# Side-chain changes in a minibinder designed against a DUF3828 protein

The target was a DUF3828 domain-containing protein from Cyclobacteriaceae.

Target sequence: MNFKFPYFILVCSIYILMGCGNNQEAEIKNVVEGFYSGYDGNFRTADTVMISKELQNLISKAIEKEIYEAKKMKESDFPTDKPMMIEGDVFTSLYEGHNSASIEEISMEGQVAHVKIIFQNTAYNHIWSDQIILIKENNTWKIDNVVYEGQQQDFPDLQSNLKRLIDYKSDN

Starting binder sequence: RLDLGVEPEITITERPAEDGPRYVATVRVPLIGVAFAIRRAAYSRGRPRLQDVTLTQRSPDAFDVEITYRDEAAAERFVALLR

This is the structural model for those sequences.
């Protein structure tokens, strides 16, 4: 009796697993590249299709908080003072923006992916990197966070930056 | 106190405006990364009476961060974080 049949089953199983991994990496790349290619530096109008539900909720709460704080300042004794808000950009971590974004590395562990992204602003000869965190929601990869690795932000990541604004308490 | 790694050149000047004077803390540093840190500090730690923050490159080795306040005490309070 020839035992070749078990080898074909094993080979097909290995090929299927490797193929699934390659499709996942391609999807992650397409999500990150698609988001940043269409991103104009305003997190308030960022494309919600490519971001997680939790991050969408935090963005919505941050926008509501900014509207509240702006109204409160306008009605205060100091209506021309600058209200509490997110300054600059939370997705690229530089106020002046970026003019290029490139993926350097993708790593996956279960339902979480990490993407090292290199940003550049040639007007300032400035190059920096951040980590894009993706999670899988309903079988689709979504941007869930940006971990700041450059020197452009005082907060460790995008979600922390938004939460600090949301939780800000003014004594006015 | 912020650790800037460099000694900034700091001035506070009064500028007239239609609805009353403004007090501008001008912080000059030789490195863009330090100028970014000063601007972040103005937005995070220097918000009371804050009007505006601008960052301007004057030369390859000179960056000005101008932090505009409605009163002088607020400008001096922020500058104290840098000294």
């Amino acid at each position: 009796m020839n035992f070749k049949f078990p080898y074909f089953i094993l080979v097909c199983s290995i090929y299927i697993l490797m193929g699934c991994g390659n499709n996942q990496e391609a999807e992650i790349k397409n999500v990150v590249e698609g988001f940043y290619s269409g991103y104009d530096g305003n997190f308030r109008t960022a494309d919600t299709v490519m971001i997680s539900k939790e991050l969408q909720n935090l963005i919505s709460k941050a926008i509501e908080k900014e509207i509240y704080e702006a109204k409160k300042m306008k009605e205060s004794d100091f209506p021309t003072d600058k209200p509490m808000m997110i300054e600059g950009d939370v997705f690229t971590s530089l106020y002046e923006g970026h003019n290029s974004a490139s993926i350097e590395e993708i790593s996956m562990e279960g339902q979480v992916a990490h993407v090292k992204i290199i940003f550049q602003n040639t007007a300032y000869n400035h190059i920096w990197s951040d980590q894009i965190i993706l999670i899988k929601e309903n079988n689709t990869w979504k941007i869930d966070n940006v971990v700041y690795e450059g020197q452009q932000q005082d907060f460790p990541d995008l979600q922390s930056n938004l939460k600090r604004l949301i939780d800000y308490k003014s004594d006015n | 106190r912020l650790d800037l790694g460099v000694e900034p050149e700091i001035t506070i000047t009064e500028r007239p405006a239609e609805d009353g004077p403004r007090y501008v803390a001008t912080v000059r540093v030789p490195l863009i990364g330090v100028a970014f840190a000063i601007r972040r500090a103005a937005y995070s730690r220097g918000r009371p009476r804050l009007q505006d923050v601008t960052l301007t490159q004057r030369s390859p080795d000179a960056f000005d961060v101008e932090i505009t306040y409605r009163d002088e005490a607020a400008a001096e309070r922020f500058v104290a974080l840098l000294r």

All structures and binding outcomes described here were computed, not measured.

## Step 1: R40V, L50A

With R40V and L50A, predicted binding was lower, and the starting design remained the template. In binder helix 1, R40 had hydrogen-bonded to the backbone of target Q151 and Q152 and formed a salt bridge with D154, interactions unavailable to a valine side chain. Binder loop residue L50 had packed against target K82 and paired with its backbone. The variant could not be placed reliably.

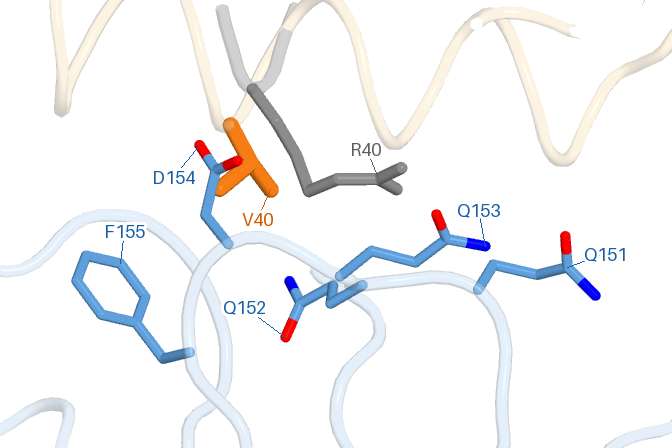
R40V near target Q151–F155, with the old side chain gray, the new one orange and target residues blue. These views use one predicted model apiece and draw its polar contacts as dashes; a bond that most other predictions lack is treated as absent in the text.

## Step 2: L55S, Q57P

L55S and Q57P, both in binder strand 3, raised predicted affinity and were carried forward. L55 had only grazed target E96 and Y124, whereas S55 hydrogen-bonded to E96 and, through its backbone, to Y124. P57 packed against target A123 and Y124, where Q57 had merely brushed A123. A small hydroxyl and a compact ring may both have seated the strand better.

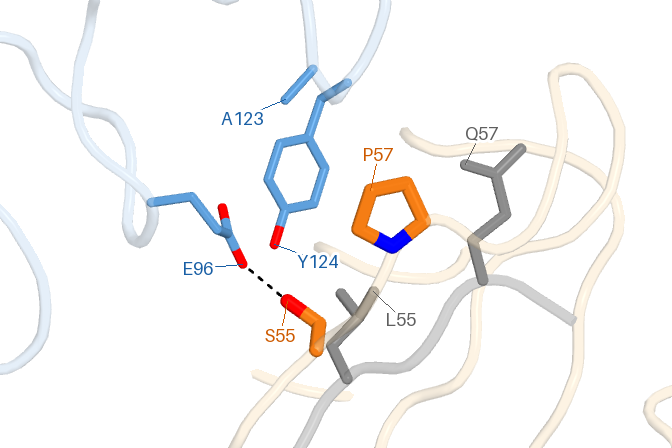
L55S and Q57P beside target E96, A123 and Y124.

## Step 3: F36L, R47A, R49K

F36L, R47A and R49K were expected to weaken the complex greatly and were dropped. In binder helix 1, L36 touched target L94 and Y95 but lacked the phenyl ring's contacts with H126 and Q152. In the binder loop, A47 lost the arginine's salt bridge to target E87 and hydrogen bond to the P83 backbone. K49, though still positive, did not preserve the bridge to target D81. The binder also shifted position.

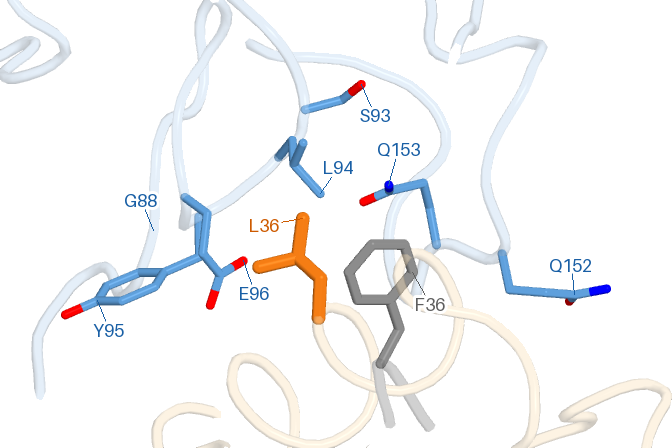
F36L among target G88, S93–E96, Q152 and Q153.

## Step 4: I32V, Y43F, V79A

Relative to the template, the binder carrying I32V, Y43F and V79A gained predicted affinity and replaced it. In helix 1, V32 kept contact with target Y124 but gave up H126, while F43 packed against K82, E87 and Y95 as tyrosine had, suggesting a dispensable hydroxyl. Position 79, in helix 2, stayed off the interface. Binder F36 newly reached target E96 and Y124, and V53 formed a backbone hydrogen bond to Y95. No single change could be credited.

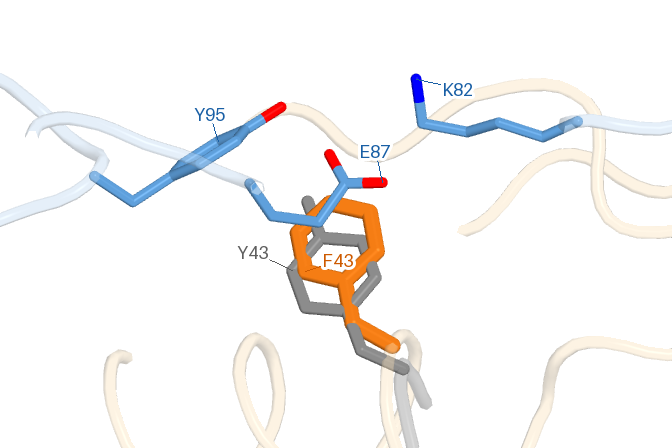
Y43F beside target K82, E87 and Y95.

## Step 5: I38T, R70A

The I38T and R70A changes sharply reduced predicted affinity, gave no dependable docking and were discarded. I38, in binder helix 1, had no persistent target contact, and loop residue R70 only skimmed target T80, so the contacts did not explain the loss. A polar threonine may have disturbed the binder's own packing.

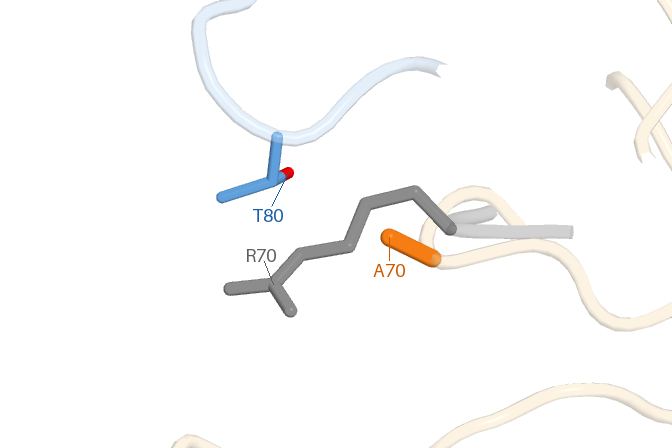
R70A near target T80, overlaid on the template's pose.

## Step 6: R22Q, V34A, P48A

When R22Q, V34A and P48A were modeled, the complex was severely destabilized, with no trustworthy placement, and the template stood. Binder R22 (strand 2) and V34 (helix 1) had lain off the interface, and loop residue P48 had scarcely met target D81. The cause may have been indirect, such as a more flexible loop without proline.

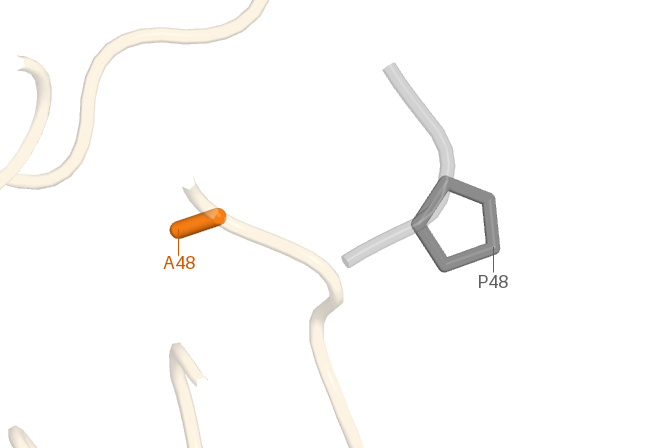
P48A overlaid on the template's pose, with no target residue near enough to draw.

## Step 7: R22Q, G33D, R70A

For R22Q, G33D and R70A, predicted binding was higher, and this variant became the template. Q22 stayed away from the target, D33 in helix 1 lightly touched target H126, and A70 grazed T80 and D81. Binder D19 gained packing on target T80, and Q51 moved a hydrogen bond from D81 to T80. Replacing glycine may have steadied the helix. The tolerance of R22Q and R70A here cast suspicion on the changes accompanying them in steps 5 and 6.

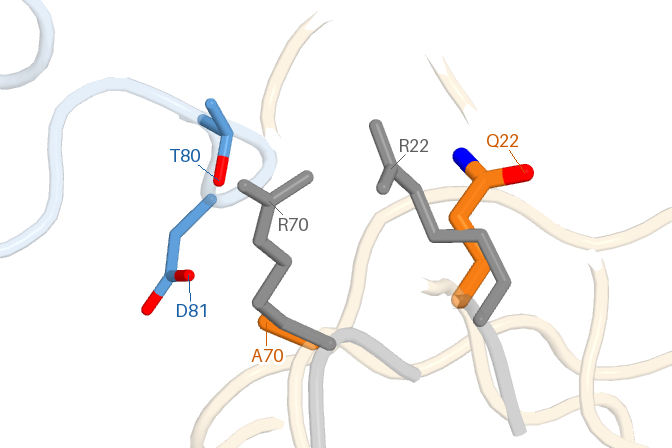
R70A and R22Q, with target T80 and D81.

## Step 8: R49Y, L50V, Q51Y

R49Y, L50V and Q51Y scored as a large loss in predicted affinity and were set aside, with no credible complex obtained. Binder R49 had packed on target F78 and paired with D81, L50 had bonded to the K82 backbone, and Q51, in strand 3, had hydrogen-bonded to T80. Tyrosine offered no positive charge at 49 and may have been too bulky at 51.

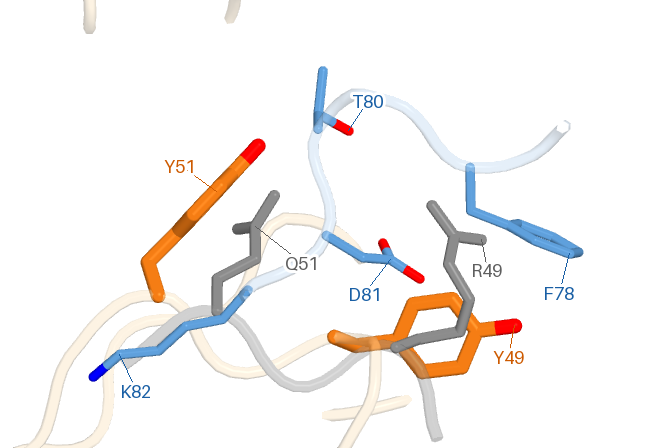
R49Y and Q51Y beside target F78 and T80–K82.

## Step 9: D33S, F36S

D33S and F36S were expected to weaken the complex markedly and were not retained. S33 packed on target Q151 instead of brushing H126. S36 hydrogen-bonded to target E96 and the Y95 backbone but lost the ring's packing on Y124 and H126. The binder moved, and its R47 bridge to target E87 broke. New hydrogen bonds apparently could not replace a large hydrophobic side chain.

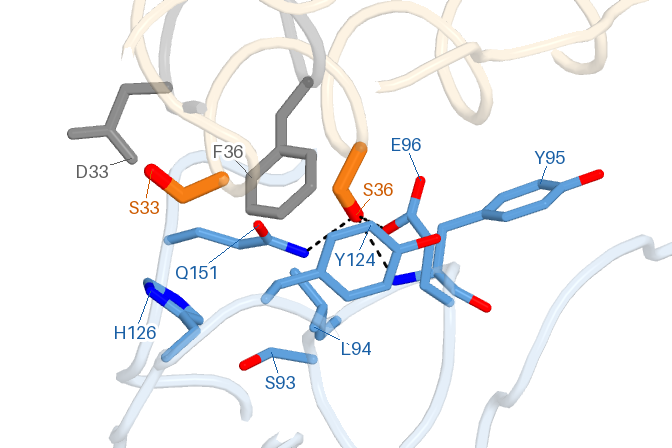
F36S and D33S among target S93–E96, Y124, H126 and Q151.

## Step 10: V32L, L50H, F63H

Compared with the template, the binder carrying V32L, L50H and F63H lost much predicted affinity and was rejected. Binder V32 and F63, the latter in strand 4, had both packed on target Y124. Leucine altered the shape of that patch and histidine made it more polar. L50 had bonded to target K82 through its backbone, so any harm from H50 may have been conformational. The variant's placement was too uncertain to tell.

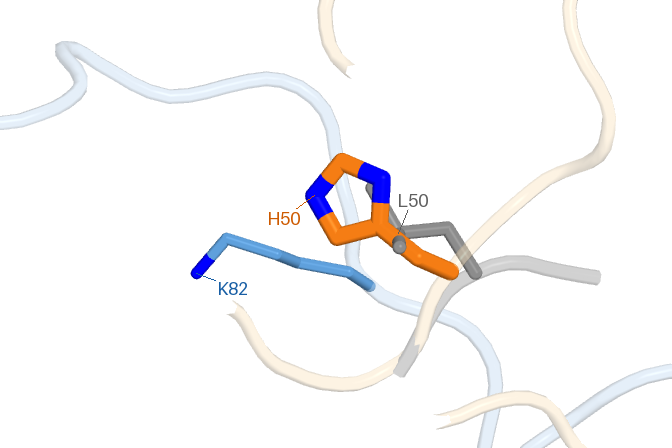
L50H near target K82, overlaid on the template's pose.

## Step 11: R39K, R47E, R49N

The R39K, R47E and R49N changes greatly reduced predicted affinity, yielded no reliable arrangement and were abandoned. These binder arginines, in helix 1 and the following loop, had formed salt bridges with target E96, E87 and D81, respectively. Lysine retained the charge, but asparagine removed it and glutamate reversed it, probably repelling E87.

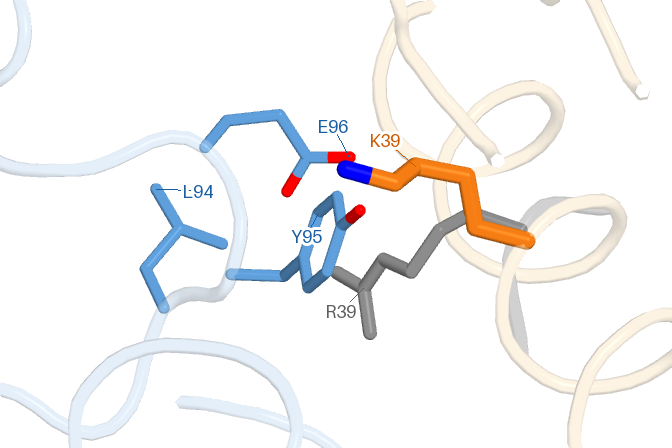
R39K near target L94–E96, overlaid on the template's pose.

## Step 12: F43Y, S55I

When F43Y and S55I were modeled, the complex was destabilized, so the template was kept. Y43 still packed on target K82 and E87 but not Y95. I55 retained the backbone hydrogen bond to target Y124 but, having no hydroxyl, lost the bond to E96. Binder F36 also lost contact with target E96 and Y124.

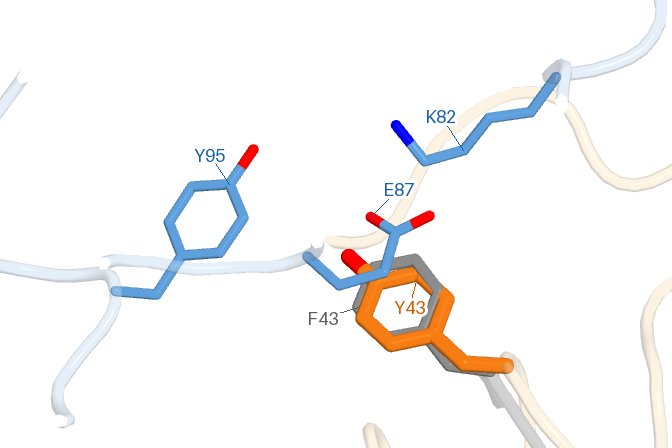
F43Y beside target K82, E87 and Y95.

## Step 13: R39F, L50E, F63L

With R39F, L50E and F63L, predicted binding was far lower, and the variant, which docked unconvincingly, was dropped. Phenylalanine could not reproduce the salt bridge from binder R39 to target E96. Leucine removed the ring that had packed on target Y124, and E50 introduced negative charge into a loop facing acidic target residues.

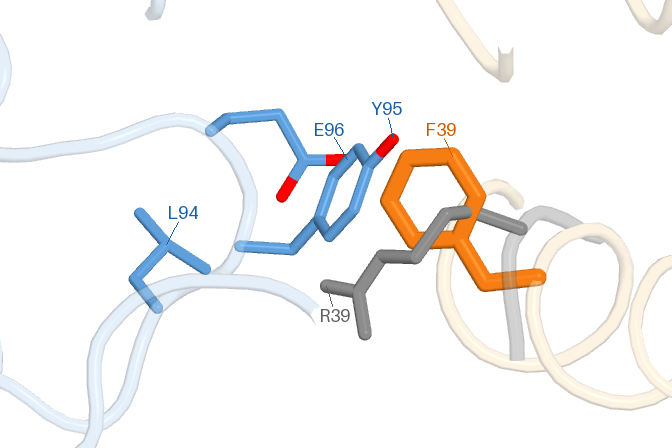
R39F near target L94–E96, overlaid on the template's pose.

## Step 14: A37R, F43Y, S55L

A37R, F43Y and S55L lowered predicted affinity and were not adopted. Position 37, in binder helix 1, made no lasting target contact as either residue. As in step 12, Y43 lost target Y95, and the hydrophobic residue at 55 bonded to Y124 through its backbone but lost E96. Both steps changed 43 and 55 together, leaving their effects unresolved.

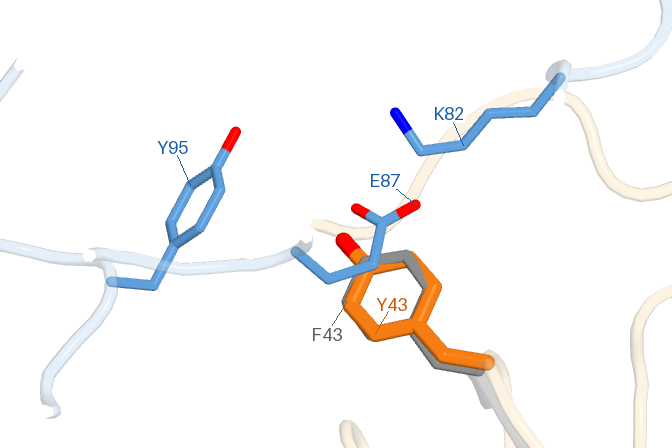
F43Y with target K82, E87 and Y95.

## Step 15: R49I, S55R, A70V

R49I, S55R and A70V were expected to weaken the complex substantially, gave no reliable model of it and were discarded. Isoleucine removed the charge that binder R49 had paired with target D81. R55 could in principle complement target E96, but may have been too large for the space serine occupied beside Y124. Binder A70 had been peripheral, just skimming target T80 and D81.

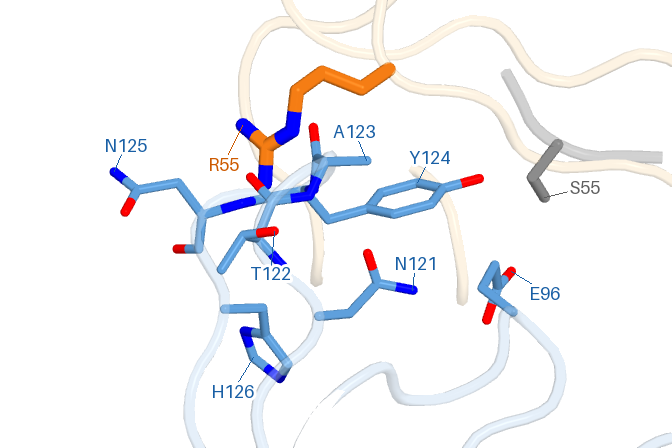
S55R among target E96 and N121–H126, overlaid on the template's pose.

## Final design and target preferences

The best design came from step 7 and carried R22Q, I32V, G33D, Y43F, L55S, Q57P, R70A and V79A. Its interface was confidently modeled, and its predicted binding far exceeded the starting design's.

Final binder sequence: RLDLGVEPEITITERPAEDGPQYVATVRVPLVDVAFAIRRAAFSRGRPRLQDVTSTPRSPDAFDVEITYADEAAAERFAALLR

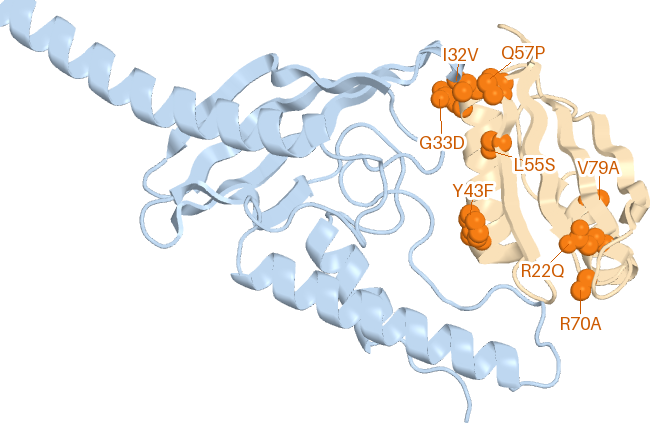
The final complex, with the target pale blue, the binder pale orange and side chains differing from the start as orange spheres.

Although no change was tested alone, the predictions favored binder arginines at 39, 47 and 49, opposite target E96, E87 and D81, with R40 and Q51 hydrogen-bonding to target Q152 and T80. They favored hydrophobic packing by binder V32, F36, P57 and F63 around target Y124, and by F43 against K82, E87 and Y95. A small hydrogen-bonding side chain at binder position 55 suited target E96, while the backbone at binder positions 50, 53 and 55 bonded to target K82, Y95 and Y124.

The predictions disfavored variants that replaced those arginines, shrank F36, enlarged S55 or altered L50 or F63. Changing binder I38, V34 or P48 also warranted caution, despite their having little or no target contact.